The target is an HNH endonuclease family protein from Nocardia, possibly a single domain of it: MTWLQRGGTGVEVDAECRPAAGSWYSAYDEQTVAEPADVDIDHVVALAEAWRSGPANGPEQREQFANDVNSPLLIAVTASSNRSKSDRDPVDWLPPSSGYWCTYAQMWVAVKSTWSLTLQQAEQDKLAQLLQG

The starting binder is a nanobody, numbered sequentially along its chain: QVQLVESGGGLVQAGGTLKLSCAASGSISNVLSLAWYRQAPGKQRELVASIFPLNIIYYADSVKGRFTISKDNAENTLYLRMNSLKPEDTAVYYCKATLYRHGRPEHYWGQGTQVTVSS

Structure prediction before any mutation:
């Protein structure tokens, strides 16, 4: 089952076993969408941010990071929220839904802890604020 | 399946010290937070202390400076050291873990351990 199938409900597949219909809730903007084309699988910490934040051990570590489907790294969200987020950190971008900010901060620090990535001071201050509330 | 079991509660005189433990069994991965909550009779459950990844720690104002949250990853155990205990600290203390599973945060609670502080 693909990540998109795991992230949605009532997912129907086409003849090539690709998602063709379903229901996906995006915690970033509190939207529910029915079309697979309107859903992205977001890296909570974007690949570009991860590369800026830590010593890369080369192509193998980057591939492992990009493909880690079992951590808080990946989330199904609307394509519009994902495009708005781009590769930005919590200082420069937060999900439109403020009710999700504490969870988002927890996922961010969990990913950076798991992969031994660094925090800039402004990033650390913002995350501490979000985790309180 | 994750199970949390608290221990270390009991009866103690005001000004005393207790150390609570929360032993986790099962697969503990993708931890978003670990926390202690407490609930006094007739009151709602309240957050006491949290530990987030990168060792980011929060304490409620009522316990700050007296309580210390910590964890031992090798033992899969969360601790709460409680110093300078007061009768108003009397409550059932609960351990909570939040893990990222199945594409979402999932919350796990222990059964609680009673702390009673006598004057």
């Amino acid at each position: 089952m693909t990540w998109l199938q795991r992230g949605g409900t009532g997912v129907e597949v086409d003849a090539e076993c690709r998602p063709a219909a379903g229901s996906w809730y995006s915690a970033y903007d509190e939207q529910t969408v029915a079309e697979p084309a309107d859903v992205d699988i977001d890296h909570v910490v974007a690949l570009a941010e991860a590369w800026r934040s830590g010593p890369a051990n080369g192509p193998e570590q980057r591939e492992q990071f990009a493909n880690d489907v079992n951590s808080p790294l990946l989330i199904a969200v609307t394509a519009s929220s994902n495009r708005s987020k781009s590769d930005r950190d919590p200082v420069d971008w937060l999900p439109p839904s403020s009710g999700y900010w504490c969870t988002y901060a927890q996922m961010w620090v969990a990913v950076k802890s798991t992969w031994s990535l660094t925090l800039q001071q402004a990033e650390q201050d913002k995350l501490a604020q979000l985790l309180q509330g | 399946q994750v199970q949390l079991v608290e221990s270390g509660g009991g009866l103690v005189q005001a000004g005393g010290t207790l150390k609570l433990s929360c032993a986790a069994s099962g697969s503990i991965s993708n931890v978003l937070s670990l926390a202690w909550y407490r609930q006094a009779p007739g009151k709602q459950r309240e957050l006491v202390a949290s530990i987030f990844p990168l060792n980011i720690i929060y304490y409620a104002d009522s316990v700050k400076g007296r309580f210390t949250i910590s964890k031992d990853n090798a033992e899969n155990t969360l601790y709460l050291r409680m110093n300078s205990l007061k009768p108003e600290d009397t409550a059932v203390y609960y351990c909570k873990a939040t893990l990222y599973r199945h594409g979402r945060p999932e919350h796990y609670w222990g059964q609680g351990t009673q702390v009673t502080v006598s004057s």

All structures and binding changes described here are computed predictions, not measurements.

## Mutant 1: I56H

I56H, in the binder's CDR2, is predicted to weaken binding greatly. The original isoleucine rests against L131 in a target helix, whereas with histidine the binder cannot be placed reliably. A polar ring is probably a poor substitute for an aliphatic side chain beside that leucine. The starting design remains the best so far.

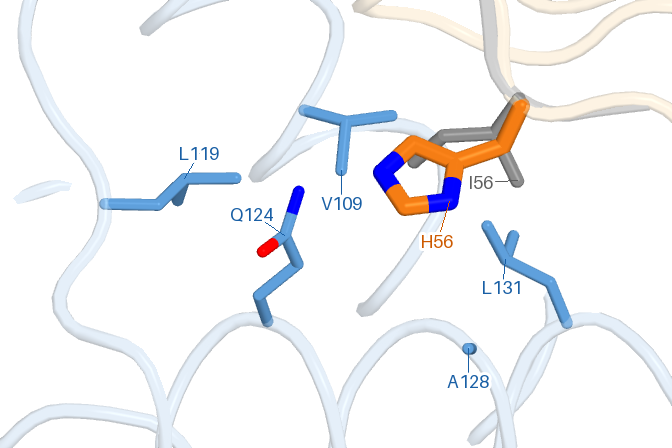
I56H laid onto the earlier pose, with the old side chain gray, the new one orange, and target residues including Q124, A128 and L131 blue. These views use one predicted model apiece and draw its polar contacts as dashes; a bond that most other predictions lack is treated as absent in the text.

## Mutant 2: L32T and P53L

In the model, L32T and P53L together seem highly unfavorable to binding. Beforehand, L32 in CDR1 touches the target's P72, Q106 and M107, while P53 in CDR2 lies against its V109 and A110. Afterward, no dependable binding position emerges. Proline restricts the backbone, so its loss may loosen CDR2, but the two effects cannot be separated here. Neither replacement is kept.

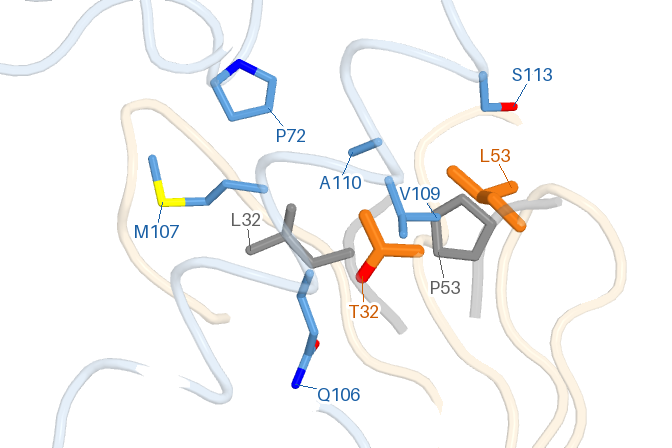
P53L and L32T beside target residues P72, Q106, M107, V109, A110 and S113.

## Mutant 3: F52Y, L54F, Y58I and Y59W

The expected effect of F52Y, L54F, Y58I and Y59W, all in CDR2, is stronger binding. Where the binder's L54 met the target's S113 and L119, F54 also reaches V109 and K112. I58 adds target L131 to an existing contact with Q132, Y52 stays against target Q106 and L131, and W59 just grazes Q132.

Nearby, the binder's P53 trades target A110 for S113, and I56 trades L131 for A128. The binder's Y100 loses its hydrogen bond to the backbone of target L74. Broader nonpolar coverage of the helices plausibly outweighs that loss, although no single replacement can take the credit. All four carry forward into the best design so far.

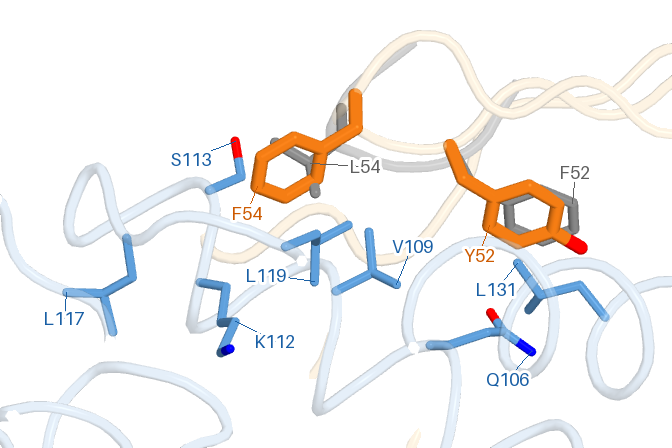
L54F and F52Y with target residues including Q106, V109, K112, S113, L119 and L131.

## Mutant 4: Y100L

The CDR3 mutant Y100L is classed as reducing predicted affinity. The binder's tyrosine spans the target's loop residues S71 and P72 and its helical M107. Leucine retains the loop contacts but loses the methionine, which suggests that being hydrophobic is not enough here and that reach matters too. Tyrosine stays.

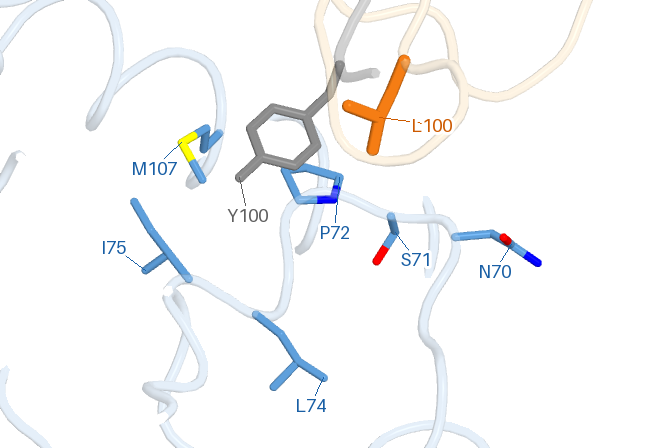
Y100L near target residues including S71, P72 and M107.

## Mutant 5: L32I, F54T, Y100W and P105A

Combining L32I, F54T, Y100W and P105A in the binder weakens modelled binding. The nanobody adopts a different pose, carrying its residue 100 from the target's S71, P72 and M107 over to V109, L127, A128 and L131. T54 leaves the phenylalanine's patch and only brushes target T103. I32 meets target Q106, V109 and A110, while A105 gives up T103 for a faint touch on V109.

When the whole binder moves, the new contacts say little about how each replacement would behave in the original pose. The set is dropped.

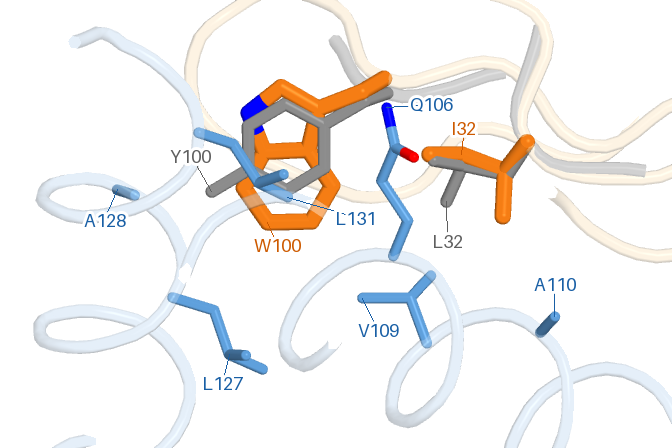
Y100W and L32I, with the old binder laid onto the new pose, beside target Q106, V109, A110, L127, A128 and L131.

## Mutant 6: Y52L and P53I

Placed in the best design so far, Y52L and P53I appear very unfavorable to predicted binding. The binder's Y52 had covered target Q106 and L131, with P53 against V109 and S113, but the mutant has no trustworthy pose. Removing a flat ring and a backbone constraint side by side may spoil the fit of CDR2 against the helices. Both replacements are discarded.

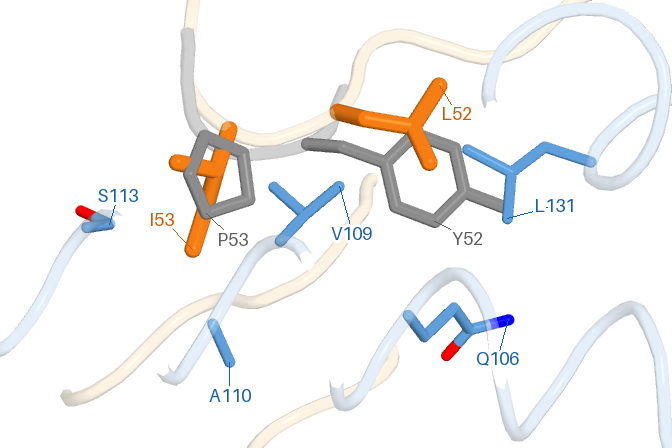
P53I and Y52L with target residues Q106, V109, A110, S113 and L131.

## Mutant 7: P105N

With P105N in CDR3, binding is expected to get weaker. The binder's proline leans on target T103, which asparagine hardly reaches. That small difference does not settle the cause, since added polarity or altered loop geometry could also contribute. Proline is retained.

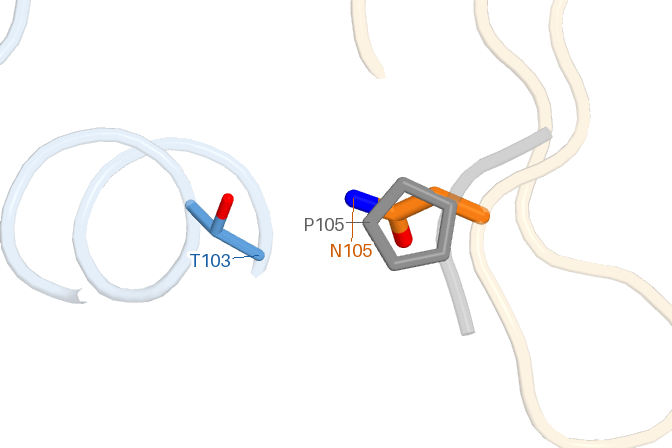
P105N next to target residue T103.

## Mutant 8: V31T and F54G

The mutant carrying V31T and F54G falls sharply in predicted affinity. V31 in CDR1 only skims target A110, whereas F54 in CDR2 lies across V109, K112, S113 and L119. With both replaced, the binder's placement becomes uncertain. Glycine removes the entire side chain and frees the backbone, making F54G the likelier cause, though it is not tested alone. The best design so far is unchanged.

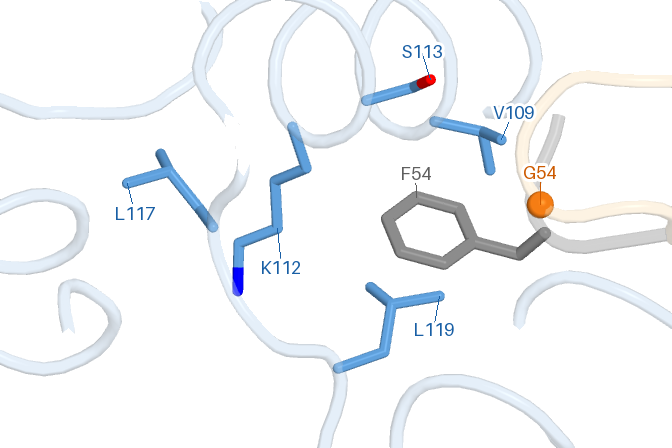
F54G laid onto the earlier pose, among target residues V109, K112, S113, L117 and L119.

## Mutant 9: Y100W

Y100W alone in the binder is predicted to strengthen binding. Tryptophan keeps the target's P72 and M107 and exchanges S71 for I75. Its larger ring system probably suits this nonpolar surface between loop and helix. The same replacement was part of the weaker mutant 5, which shows how a combination can conceal a useful change. W100 joins the best design so far.

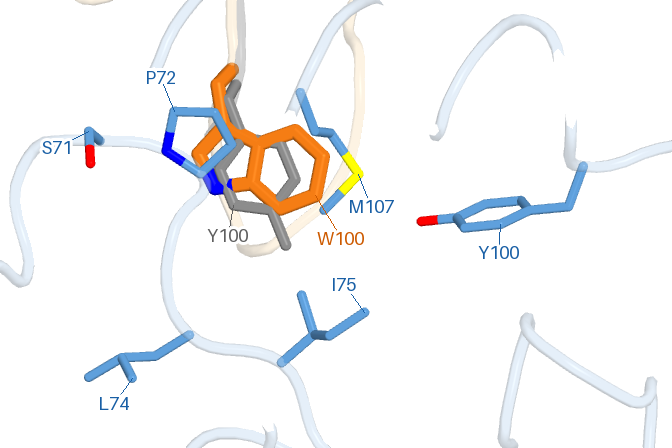
The binder's Y100W with target residues including S71, P72, I75 and M107.

## Mutant 10: Y52F, F54N, I58M and W100Y

As modelled, Y52F, F54N, I58M and W100Y together seem strongly unfavorable to binding. The binder docks differently: F52 moves to target P72, M107 and A110, N54 to M107, and M58 to P72. The binder's Y100 lands on target V109 and L131, so CDR2 and CDR3 have roughly exchanged patches. A small polar residue at 54 may fail to hold CDR2 in place, but the other replacements cloud that reading. None is kept.

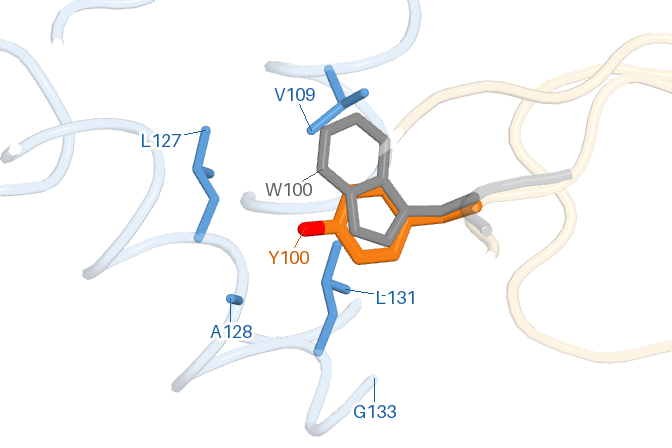
W100Y, with the old binder laid onto the new pose, near target residues including V109, L127, A128 and L131.

## Mutant 11: Y52F and W100F

The computed effect of Y52F with W100F is weaker binding. The binder's F52 preserves the contacts with target Q106 and L131, while F100 keeps P72 and M107 but touches S71 instead of I75. New contacts from the binder's L32 to target P72 and M107, and from I56 to L131, do not make up the difference. The smaller ring at 100 is the more plausible cause. Y52 and W100 remain.

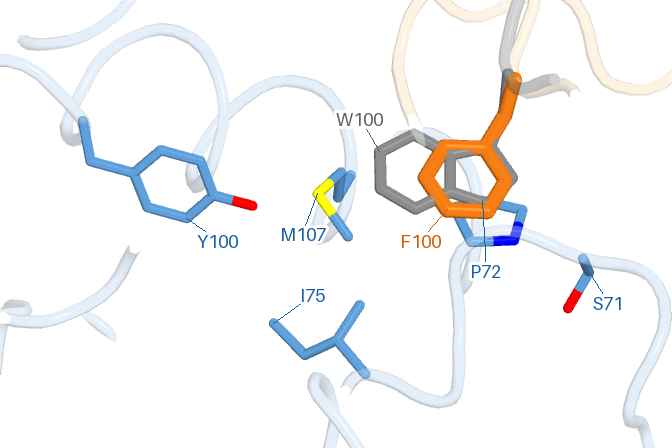
W100F beside target residues including S71, P72, I75 and M107.

## Mutant 12: F54G and I56P

The CDR2 pair F54G and I56P is classed as greatly reducing predicted affinity. The binder takes another pose, in which G54 has left the patch around target V109 and L119 and merely grazes the target's own Y100, T103 and M107. Binder residue 56 moves from target Q124 and A128 to P72. Losing the aromatic ring while changing backbone flexibility at both positions probably undoes the loop's fit. The pair is set aside.

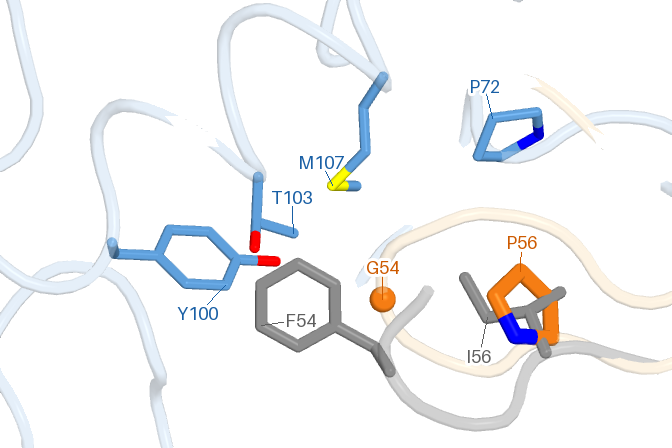
F54G and I56P, with the old binder laid onto the new pose, near target P72, Y100, T103 and M107.

## Mutant 13: Y52F, F54L, I58Y and W100F

Introducing Y52F, F54L, I58Y and W100F greatly weakens predicted binding. The pose shifts, bringing F52 onto target A110, V111, T114 and W115, L54 onto T103, and Y58 onto D68, S71 and W115. The binder's F100 ends up against target V109, A128 and L131.

The CDR2 replacements restore starting residues, so the result is consistent with the gain in mutant 3, although W100F may share the blame. Nothing carries forward.

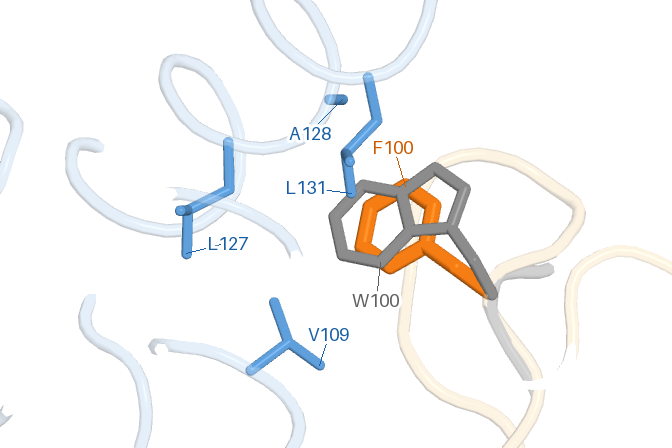
W100F, with the old binder laid onto the new pose, beside target V109, L127, A128 and L131.

## Mutant 14: Y52F and P105G

It seems that Y52F and P105G, placed in the best design so far, matter little to predicted binding. The binder's F52 still meets target Q106 and L131, while G105 loses the contact with T103. Unless the effects cancel, neither the tyrosine hydroxyl nor the proline contact is essential. That points further toward W100F in mutant 11, and suggests that the fading T103 contact alone does not explain mutant 7. With no clear gain, Y52 and P105 stay.

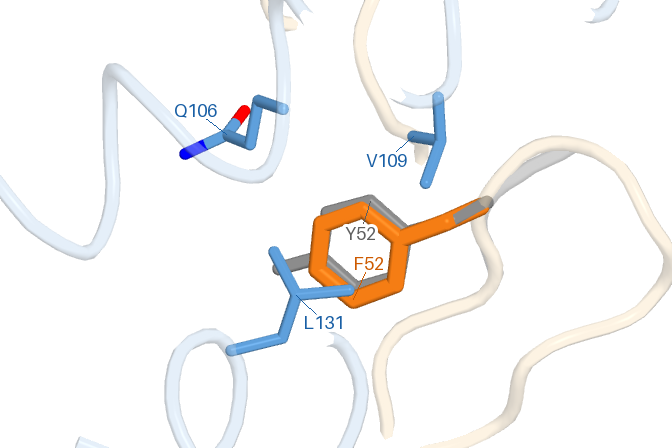
Y52F with target residues Q106, V109 and L131.

## Mutant 15: N30A and L32T

With N30A and L32T in CDR1, binding is expected to get stronger. A30 gives up asparagine's hydrogen bond to the backbone of target N70, and T32 touches target A110 instead of Q106. Farther away, the backbones of the binder's F54 and W59 gain hydrogen bonds to target Q124 and Q132, respectively. W100 gains target A110 and loses I75, and P105 leaves T103.

Smaller CDR1 side chains may let the other loops settle more favorably, though neither replacement is isolated. Since L32T is tolerated here, P53L becomes the stronger suspect in mutant 2. Both N30A and L32T enter the best design so far.

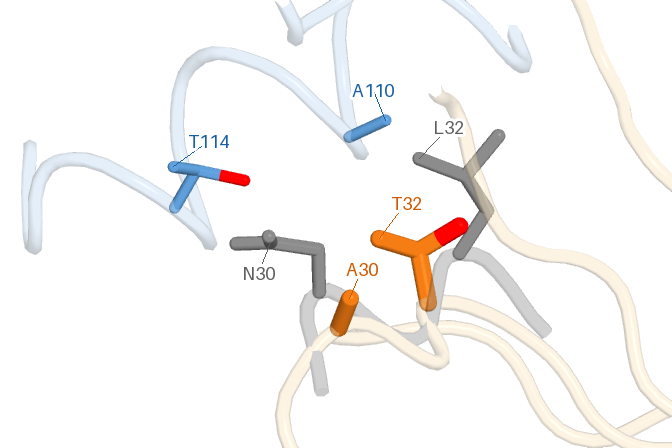
L32T and N30A, with the old binder laid onto the new pose, near target A110 and T114.

## Mutant 16: G103A

The CDR3 mutant G103A is predicted to be roughly affinity-neutral. The binder's glycine forms backbone-to-backbone hydrogen bonds with target V69 and N70, whereas alanine lightly brushes S71, P72, I75 and M107. The binder's W100 loses target A110, but H102 gains a hydrogen bond to the backbone of V69, which may compensate. Glycine is kept.

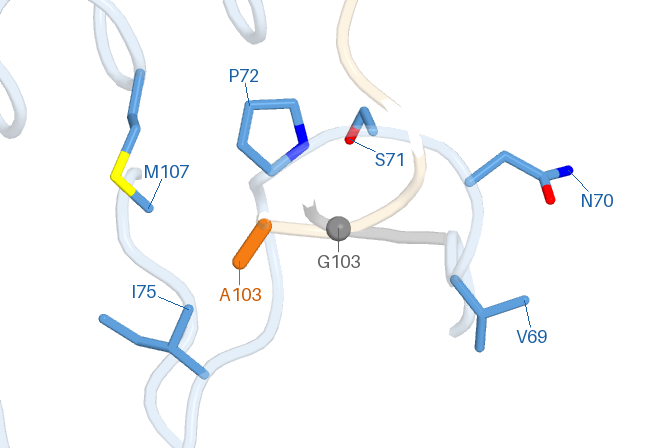
G103A among target residues V69, N70, S71, P72, I75 and M107.

## Mutant 17: Y52F, I56P, W59Y and W100F

Together, Y52F, I56P, W59Y and W100F severely weaken modelled binding. No reliable pose remains, so only the earlier contacts offer clues. The binder's I56 had rested on target Q124, A128 and L131, and W100 on P72, Q106, M107 and A110. Proline may distort CDR2 while the smaller ring at 100 covers less surface. Y52F was tolerated earlier, and W59 bonded to target Q132 through its backbone, so those positions are less obvious suspects. The mutant is not adopted.

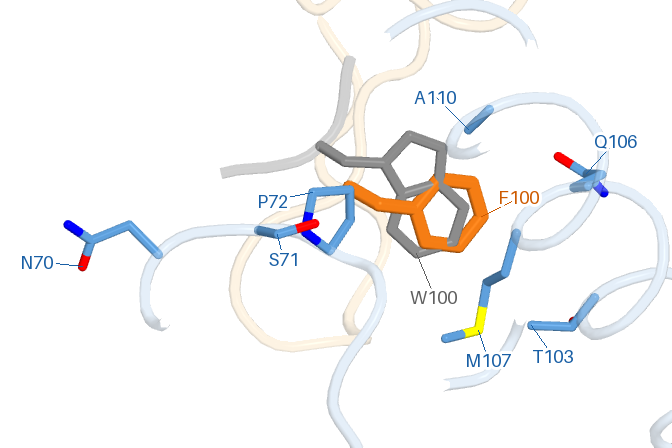
W100F with target residues including P72, Q106, M107 and A110.

## What this target wants from a binder

The best design overall is mutant 15, which carries N30A, L32T, F52Y, L54F, Y58I, Y59W and Y100W. It is predicted to bind far better than the start, with a confidently modelled interface.

Its sequence is: QVQLVESGGGLVQAGGTLKLSCAASGSISAVTSLAWYRQAPGKQRELVASIYPFNIIIWADSVKGRFTISKDNAENTLYLRMNSLKPEDTAVYYCKATLWRHGRPEHYWGQGTQVTVSS

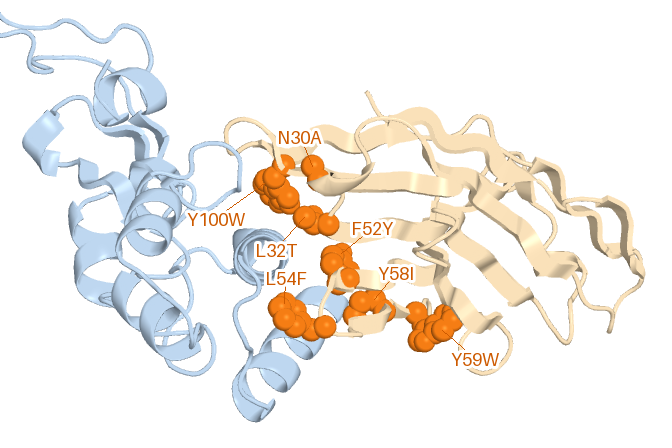
The whole final complex, with the target pale blue, the binder pale orange, and side chains that differ from the start as orange spheres.

The predictions favor a largely hydrophobic CDR2 laid across the target's helices. At binder position 52, either tyrosine or phenylalanine appears to serve against target Q106 and L131. Proline is favored at 53, followed by phenylalanine at 54 to cover target V109, K112, S113 and L119. Isoleucines at 56 and 58 continue that surface along target Q124, A128, L131 and Q132. Most of these preferences are inferred from combined replacements.

In CDR3, the predictions favor a large aromatic residue at 100, with tryptophan the best tried against target P72 and M107. In CDR1, they favor the smaller pair A30 and T32. The final hydrogen bonds come from the binder's backbone, linking F54 and W59 to target Q124 and Q132, and H102 and G103 to the target loop at V69 and N70.

The predictions argue against histidine at binder position 56, leucine at 100 and asparagine at 105, each tested alone. They also disfavor every combination that removes P53, shrinks F54 or puts proline at 56, all of which either move the binder or leave its position uncertain.